# Fitting a minibinder to the helical face of a DUF1311 protein

The site on this DUF1311 domain-containing protein poses a problem of mixed chemistry. Exposed aliphatic side chains run along a helix, with lysines, arginines and acidic residues close by. A binder has to cover the greasy part without stripping water from charges that it cannot pair.

Target sequence: MHRYAAPLFFALATALPAPPASALDKVDPYICPTAAHGSGMECFLEAVPQTYTMCRQIKSIEIIEFGLSGAQEGVHGAKTEYCIDKHKLSIARPYQAALREEARSKETVQSLRQLYDVWVESLAKLIPAPDEADEVYKQRVVHPYEEFNERIRAIRNLHEASAKPAAKPAAPSKRKKKGS

Starting minibinder, 67 residues: MSEKLKKFIKENPQYFPESSAALNELRSKYSAEEILKAIDKAEAGYFKIPPEILPLIRLILEELVKQ

Co-folded model of the target and the binder:
Amino acid sequence: MHRYAAPLFFALATALPAPPASALDKVDPYICPTAAHGSGMECFLEAVPQTYTMCRQIKSIEIIEFGLSGAQEGVHGAKTEYCIDKHKLSIARPYQAALREEARSKETVQSLRQLYDVWVESLAKLIPAPDEADEVYKQRVVHPYEEFNERIRAIRNLHEASAKPAAKPAAPSKRKKKGS
Amino acid sequence: MSEKLKKFIKENPQYFPESSAALNELRSKYSAEEILKAIDKAEAGYFKIPPEILPLIRLILEELVKQ
């Protein structure tokens, strides 16, 4: 009897609690601008650059407000932090749908996870460091779009390669008419 | 919001509804001219602000001032 079976059975008997429904219900899921996508993966791939842009726009407007109100430069605002936190929650459904849809391809799943990690890091970096020079900040917040686009292209290529195995009958079996 | 501004926003899909709400809130406190002056300061490098979005916000505000 391995110890894994006893602890896991005890935990399963008590059923691990799901996250509180109130936390998940506070933010609407991200909805792709086009309902015609029909794919969780494509919705997630679209959501990454779009939610980053949404929070960049909020950041820009909030910094203008700080300048108008006389607030000290360098204080990041609650609206930007809320935008970041909101979209970390809102992207969860299309992200999980993408992972489920691509589950048969470990390489595609890994690439999706890497894109998600880059996206989370990019959102966090919309908050400038306290002593960061303006020029450094301005340059680094533009960089994520190139990385998003490169990774999205790679993920689509992996998806297409895994979806089309029939193009290579390397050694057709003796029964081409086995049907499907 | 005027019909011209609605059309302009529709033609620029990179400008999202959350940004419109935040800009409208700012406009409730400050005139479009005051906001345009603050954008001039931001473009001169006074603030750590993401580039590339200010021209779109400026165009929206300039259209509002013409109303």

Every structure and outcome here is computed, with no affinity measurement behind it. Each variant is made from the best design so far, which I call the template, and is compared with it. Mutations are always in the binder, and target residues are marked as such.

## Helix 2 and the loop that follows

The Phe16Thr mutation is predicted to be neutral for binding. In helix 2, Phe16 lies against target Gln50, Thr53 and Met54, with a backbone hydrogen bond to target Gln57. Threonine keeps the methionine contact and also hydrogen bonds to that Gln57, while binder Glu18 gains contact with the methionine and Lys48 loses part of its hold. The aromatic ring seems dispensable, but the template keeps it.

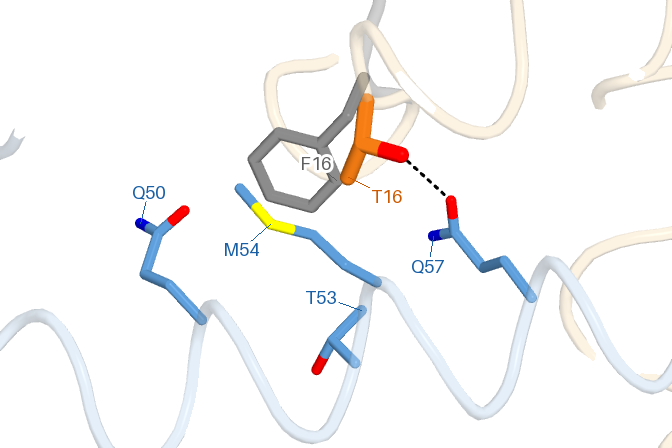
Phe16Thr beside target Gln50, Thr53, Met54 and Gln57, with the old side chain gray, the new one orange and target residues blue. Here and below, any dashes link polar atoms that lie close in one sampled model; the text follows the consensus of the predictions, so the two can differ.

With Glu18Ile, the expected result is a looser binder than the template. Glu18, also in helix 2, forms a salt bridge with target Lys86. Isoleucine cannot pair that charge, which is the likely cost, although the variant cannot be placed reliably enough to inspect its contacts. Glu18 stays.

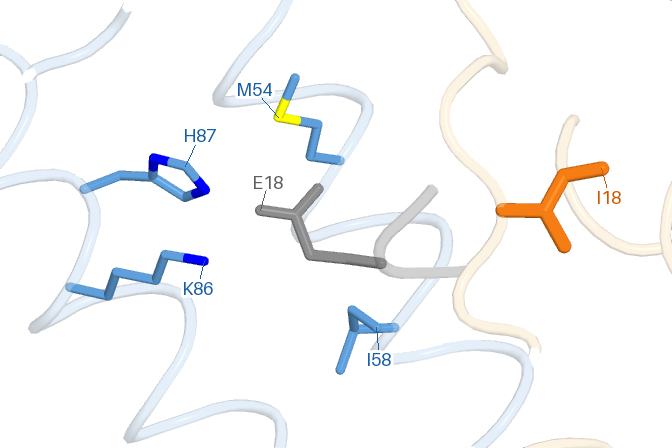
Glu18Ile, overlaid on the template's pose, with target Met54, Ile58, Lys86 and His87.

Introducing Tyr30Ala lowers the predicted affinity. Tyr30 reaches from the loop after helix 2 to cover target Leu68, and a methyl group is probably too small to do that job. The model settles on no dependable arrangement for this variant, and the tyrosine is retained.

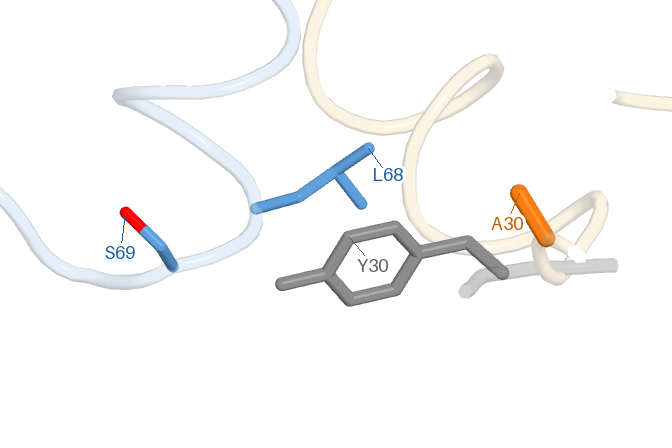
Tyr30Ala, superposed on the template's pose, near target Leu68 and Ser69.

## Helix 3 and the loop into helix 4

For Pro50Trp, modelled binding is essentially unaffected. Pro50, in the loop before helix 4, nestles among target Arg56, Lys59, Ser60 and Tyr137, whereas tryptophan only grazes target Ile63. The Glu18 salt bridge and some Lys48 contacts go as well. The contacts do not explain why these losses cost so little, and the template is unchanged.

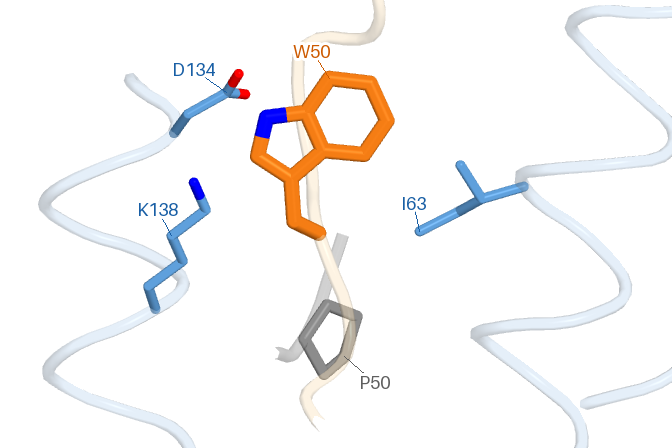
Pro50Trp with target Ile63, Asp134 and Lys138, the old binder overlaid on the new pose.

Together, Glu34Arg, Ala38Asp and Ile53Leu are predicted to hurt binding. In helix 3, Glu34 skims target Leu68 and Ala38 rests on it, while Ile53 in helix 4 meets target Gln57 and Ser60. Pressing a carboxylate against leucine is a plausible penalty. With simultaneous mutations and no trustworthy pose, however, I cannot single one out, and none is kept.

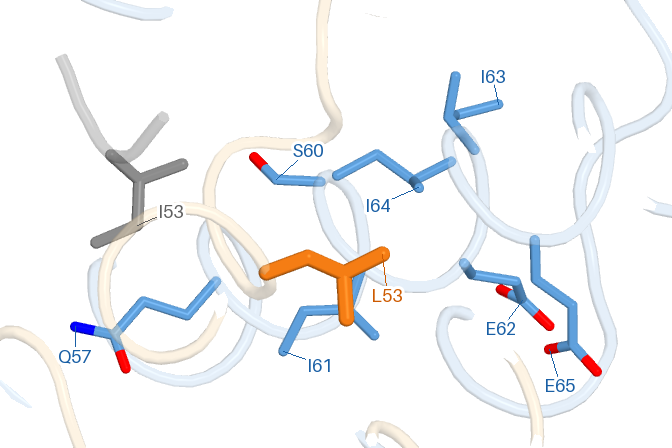
Ile53Leu, with the variant laid onto the template's pose, beside target Gln57 and Ser60 through Glu65.

The Phe47Ser variant is computed to bind far more tightly than the template. In the loop before helix 4, Phe47 lies on target Ile63 and Gly67, while serine makes only glancing contact with target Asp134 and Lys138. The binder shifts, giving up the Phe16 backbone hydrogen bond and some packing by Pro50 and Pro51. Those losses do not account for a gain, but perhaps the bulky ring holds the rest of the binder in a less favorable position. This variant becomes the template.

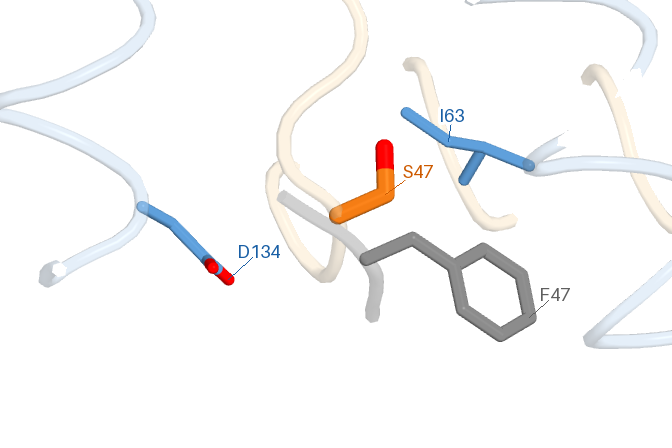
Phe47Ser with target Ile63 and Asp134, the old binder superposed on the new pose.

## Helix 4 and the interface loops

Introducing Ile57Val decreases the predicted affinity. In the new template, Ile57 of helix 4 fits against target Ser60, Ile61 and Ile64. Valine, one carbon smaller, only just reaches the isoleucines, which suggests that this hydrophobic patch needs the longer side chain. Ile57 stays.

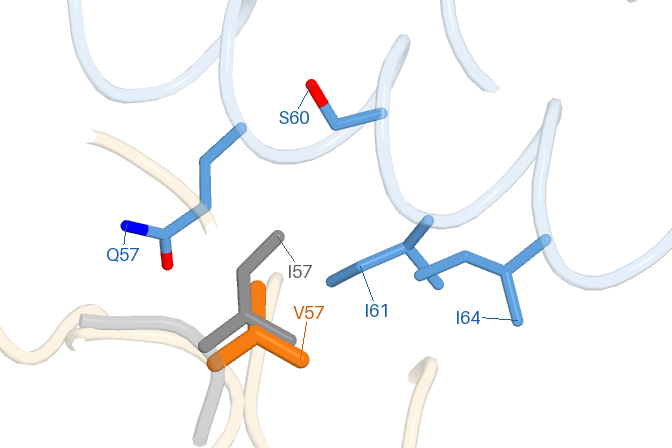
Ile57Val facing target Gln57, Ser60, Ile61 and Ile64.

For Glu52Phe, the prediction is much poorer binding. Near the start of helix 4, Glu52 forms salt bridges with target Arg3 and Arg56, while phenylalanine merely brushes the latter. The binder moves, Ile49 and Ile57 lose packing, and Glu25 comes close to the like charge of target Glu65. New contacts from Pro50 and Pro51 apparently cannot make up for the lost charge pairing, so the template stands.

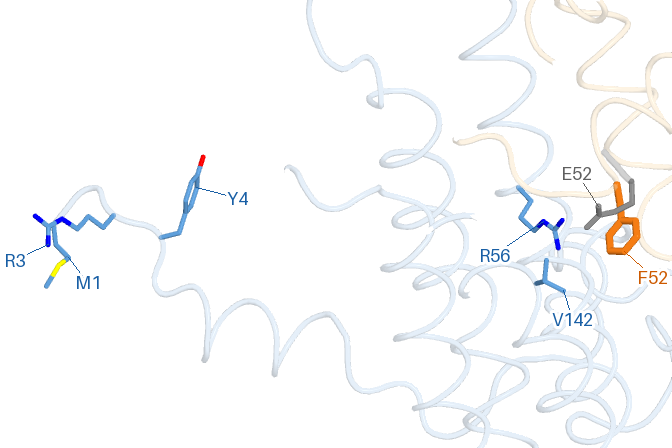
Glu52Phe among target Met1, Arg3, Tyr4, Arg56 and Val142.

The combination of Gln14Asn, Ser47Asn and Lys48Thr is expected to hurt binding badly. Position 14 in helix 2 has no persistent partner before or after, and Asn47 gains contact with target Ile63 and a backbone hydrogen bond to target Lys138. Lys48 lies along target Pro128, Glu132, Asp134 and Tyr137, hydrogen bonding to the glutamate's backbone and pairing with the aspartate. Threonine keeps only the packing against the aspartate and tyrosine. The pose also shifts, costing the Glu18 salt bridge and some Ile57 packing. I suspect the loss of lysine, but no variant isolates it, and all three mutations are dropped.

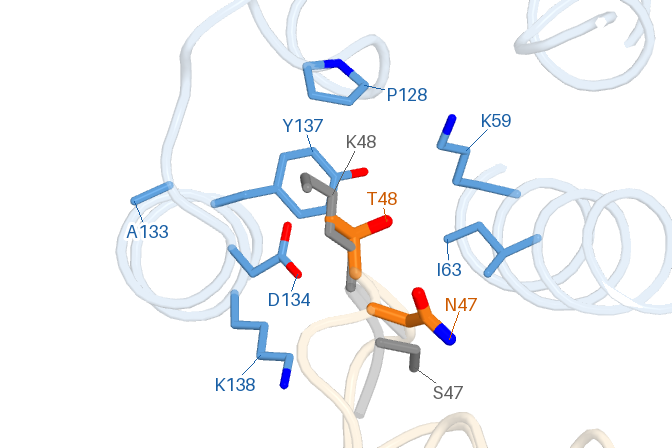
Lys48Thr and Ser47Asn with target residues including Ile63, Pro128, Asp134, Tyr137 and Lys138.

With Tyr30Leu, the modelled binder is far looser than the template. No reliable pose shows what becomes of the loop's contact with target Leu68. Since alanine also fares worse here, hydrophobicity alone seems insufficient, and the ring's shape or its hydroxyl may matter. Tyr30 remains.

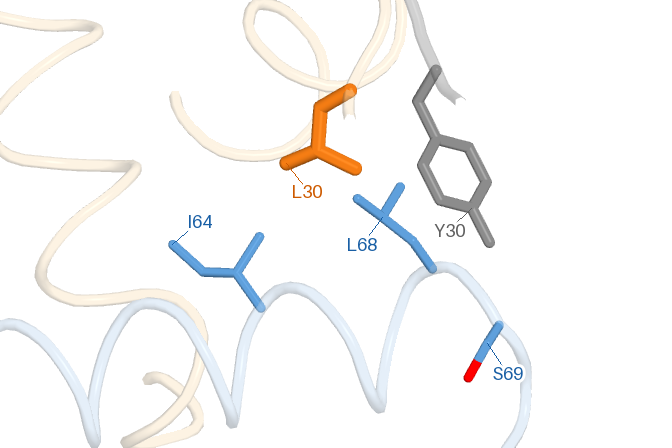
Tyr30Leu, overlaid on the template's pose, with target Ile64, Leu68 and Ser69.

Introducing Glu52Gly sharply reduces the computed affinity. The salt bridges to target Arg3 and Arg56 vanish, and glycine finds no lasting partner. In the shifted pose Tyr15, Glu18 and Pro50 gain contacts, but Leu23 and Ile57 lose packing on the target helix. Glycine may also loosen helix 4, although the missing carboxylate is what this variant shares with Glu52Phe. The glutamate is kept.

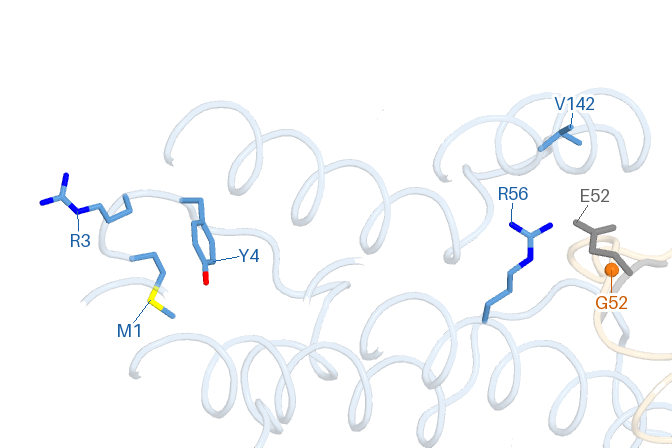
Glu52Gly among target Met1, Arg3, Tyr4, Arg56 and Val142.

## The starts of helices 2 and 4

For Pro13His, predicted binding is about the same. At the start of helix 2, proline has no regular contact with the target. Histidine adds a backbone hydrogen bond to target Gln50, and Glu18 picks up target Val27. Such peripheral contacts may be worth little in competition with water, and the mutation is not carried forward.

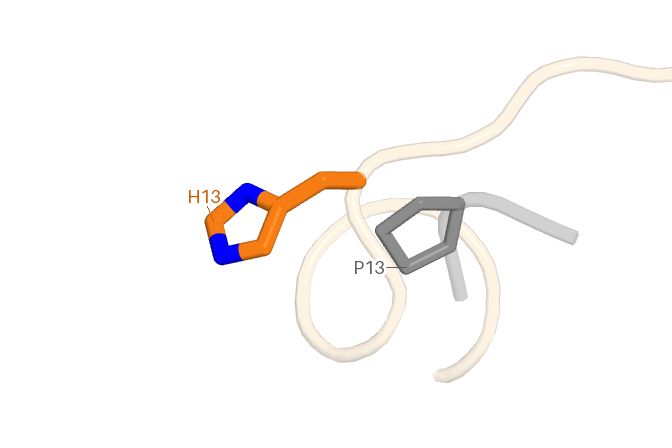
Pro13His, with the old binder laid onto the new pose and no target residue near enough to draw.

Together, Tyr15Gly, Ile53Asp and Leu56Tyr are predicted to help binding. Tyr15 has no stable partner, and glycine there lightly touches target Met54. Ile53 simply leans on target Arg56, whereas aspartate forms a salt bridge with it, hydrogen bonds to target Ser60 and packs against that serine and target Gln57. Tyr56 lies against the same glutamine, which Leu56 hardly reaches. As the pose shifts, Glu52 loses its bridge to target Arg56, so Asp53 effectively takes over that pairing. The chemistry suits this polar patch, but the credit belongs to the whole set, which becomes the template.

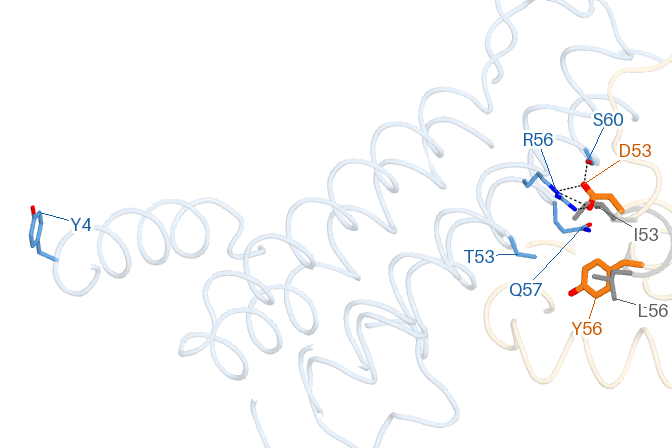
Ile53Asp and Leu56Tyr with target Tyr4, Thr53, Arg56, Gln57 and Ser60.

## The flanks of helices 3 and 2

The Ala38Ser variant is expected to bind about as tightly as the template. Serine preserves this helix 3 position's contact with target Leu68 and adds a hydrogen bond to the backbone of target Ile64. That bond may only repay the cost of taking the hydroxyl out of water. Ala38 stays.

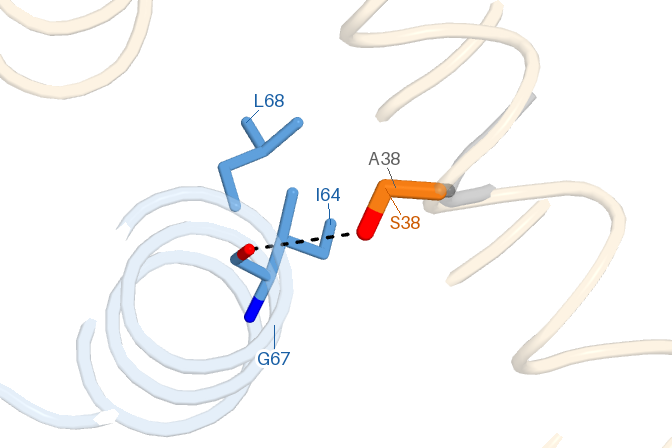
Ala38Ser beside target Ile64, Gly67 and Leu68.

Introducing Pro17Glu raises the predicted affinity. Neither residue makes sustained contact with the target from this position in helix 2, and Tyr56 loses its packing on target Gln57, so the contacts offer no explanation. Replacing proline might ease the helix backbone, or the added charge might act at a distance. The mutation joins the template.

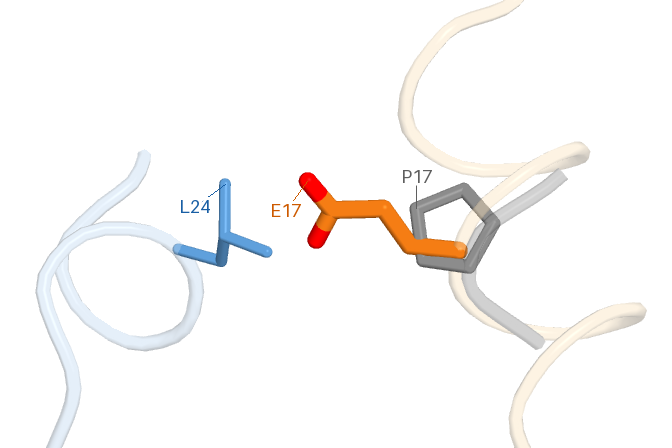
Pro17Glu with target Leu24.

For Ile39Tyr, computed binding is unaffected. Both side chains only skim target Ile64 from helix 3, although Asp53 and Tyr56 gain packing on target Gln57. The position seems to have room for a ring without profiting from it, and Ile39 is retained.

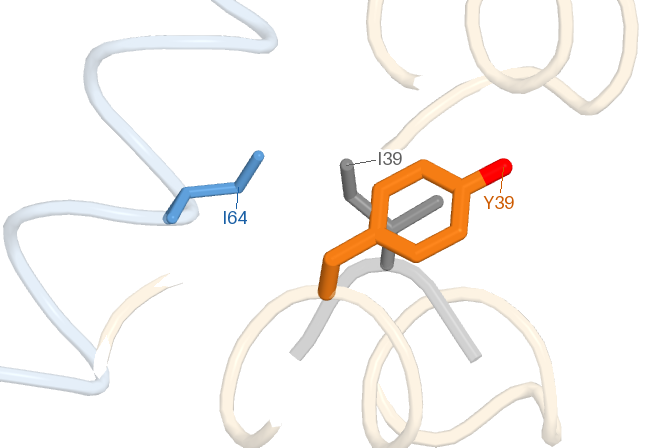
Ile39Tyr beside target Ile64.

## The whole interface

The best design carries Tyr15Gly, Pro17Glu, Phe47Ser, Ile53Asp and Leu56Tyr. It is predicted to bind far better than the start, and its interface is modelled with confidence.

Final sequence: MSEKLKKFIKENPQGFEESSAALNELRSKYSAEEILKAIDKAEAGYSKIPPEDLPYIRLILEELVKQ

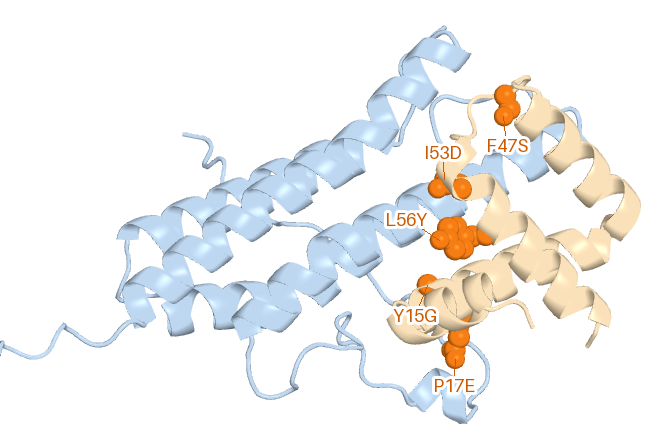
The final complex, with the target pale blue, the binder pale orange and side chains that differ from the start as orange spheres.

The predictions favor a close hydrophobic fit along target Ile61, Ile63, Ile64 and Leu68. Binder Ala22, Leu23, Ile49 and Ile57 cover the isoleucines, while Leu26, Tyr30 and Ala38 cover the leucine. Position 57 prefers isoleucine to valine, and position 38 accepts either alanine or serine. Position 30 prefers tyrosine, which in the final model also hydrogen bonds to the backbone of target Ser69.

Around that strip, the models favor complementary charges. Binder Glu18, Glu25, Lys29, Lys48 and Asp53 pair with target Lys86, Lys79, Glu65, Asp134 and Arg56, respectively. Single mutations support acids at positions 18 and 52, although Glu52 ends up against target Val142, with Asp53 serving the arginine. The case for Lys48 and Asp53 rests on combined mutations, and that for Glu25 and Lys29 on structure alone.

The predictions also prefer serine to phenylalanine at position 47, and glutamate to proline at position 17, though neither mutation adds much direct contact. They argue against trimming Tyr30 or Ile57, removing the acids that face the target's basic residues and, less certainly, shortening Lys48 or placing a charge at position 38.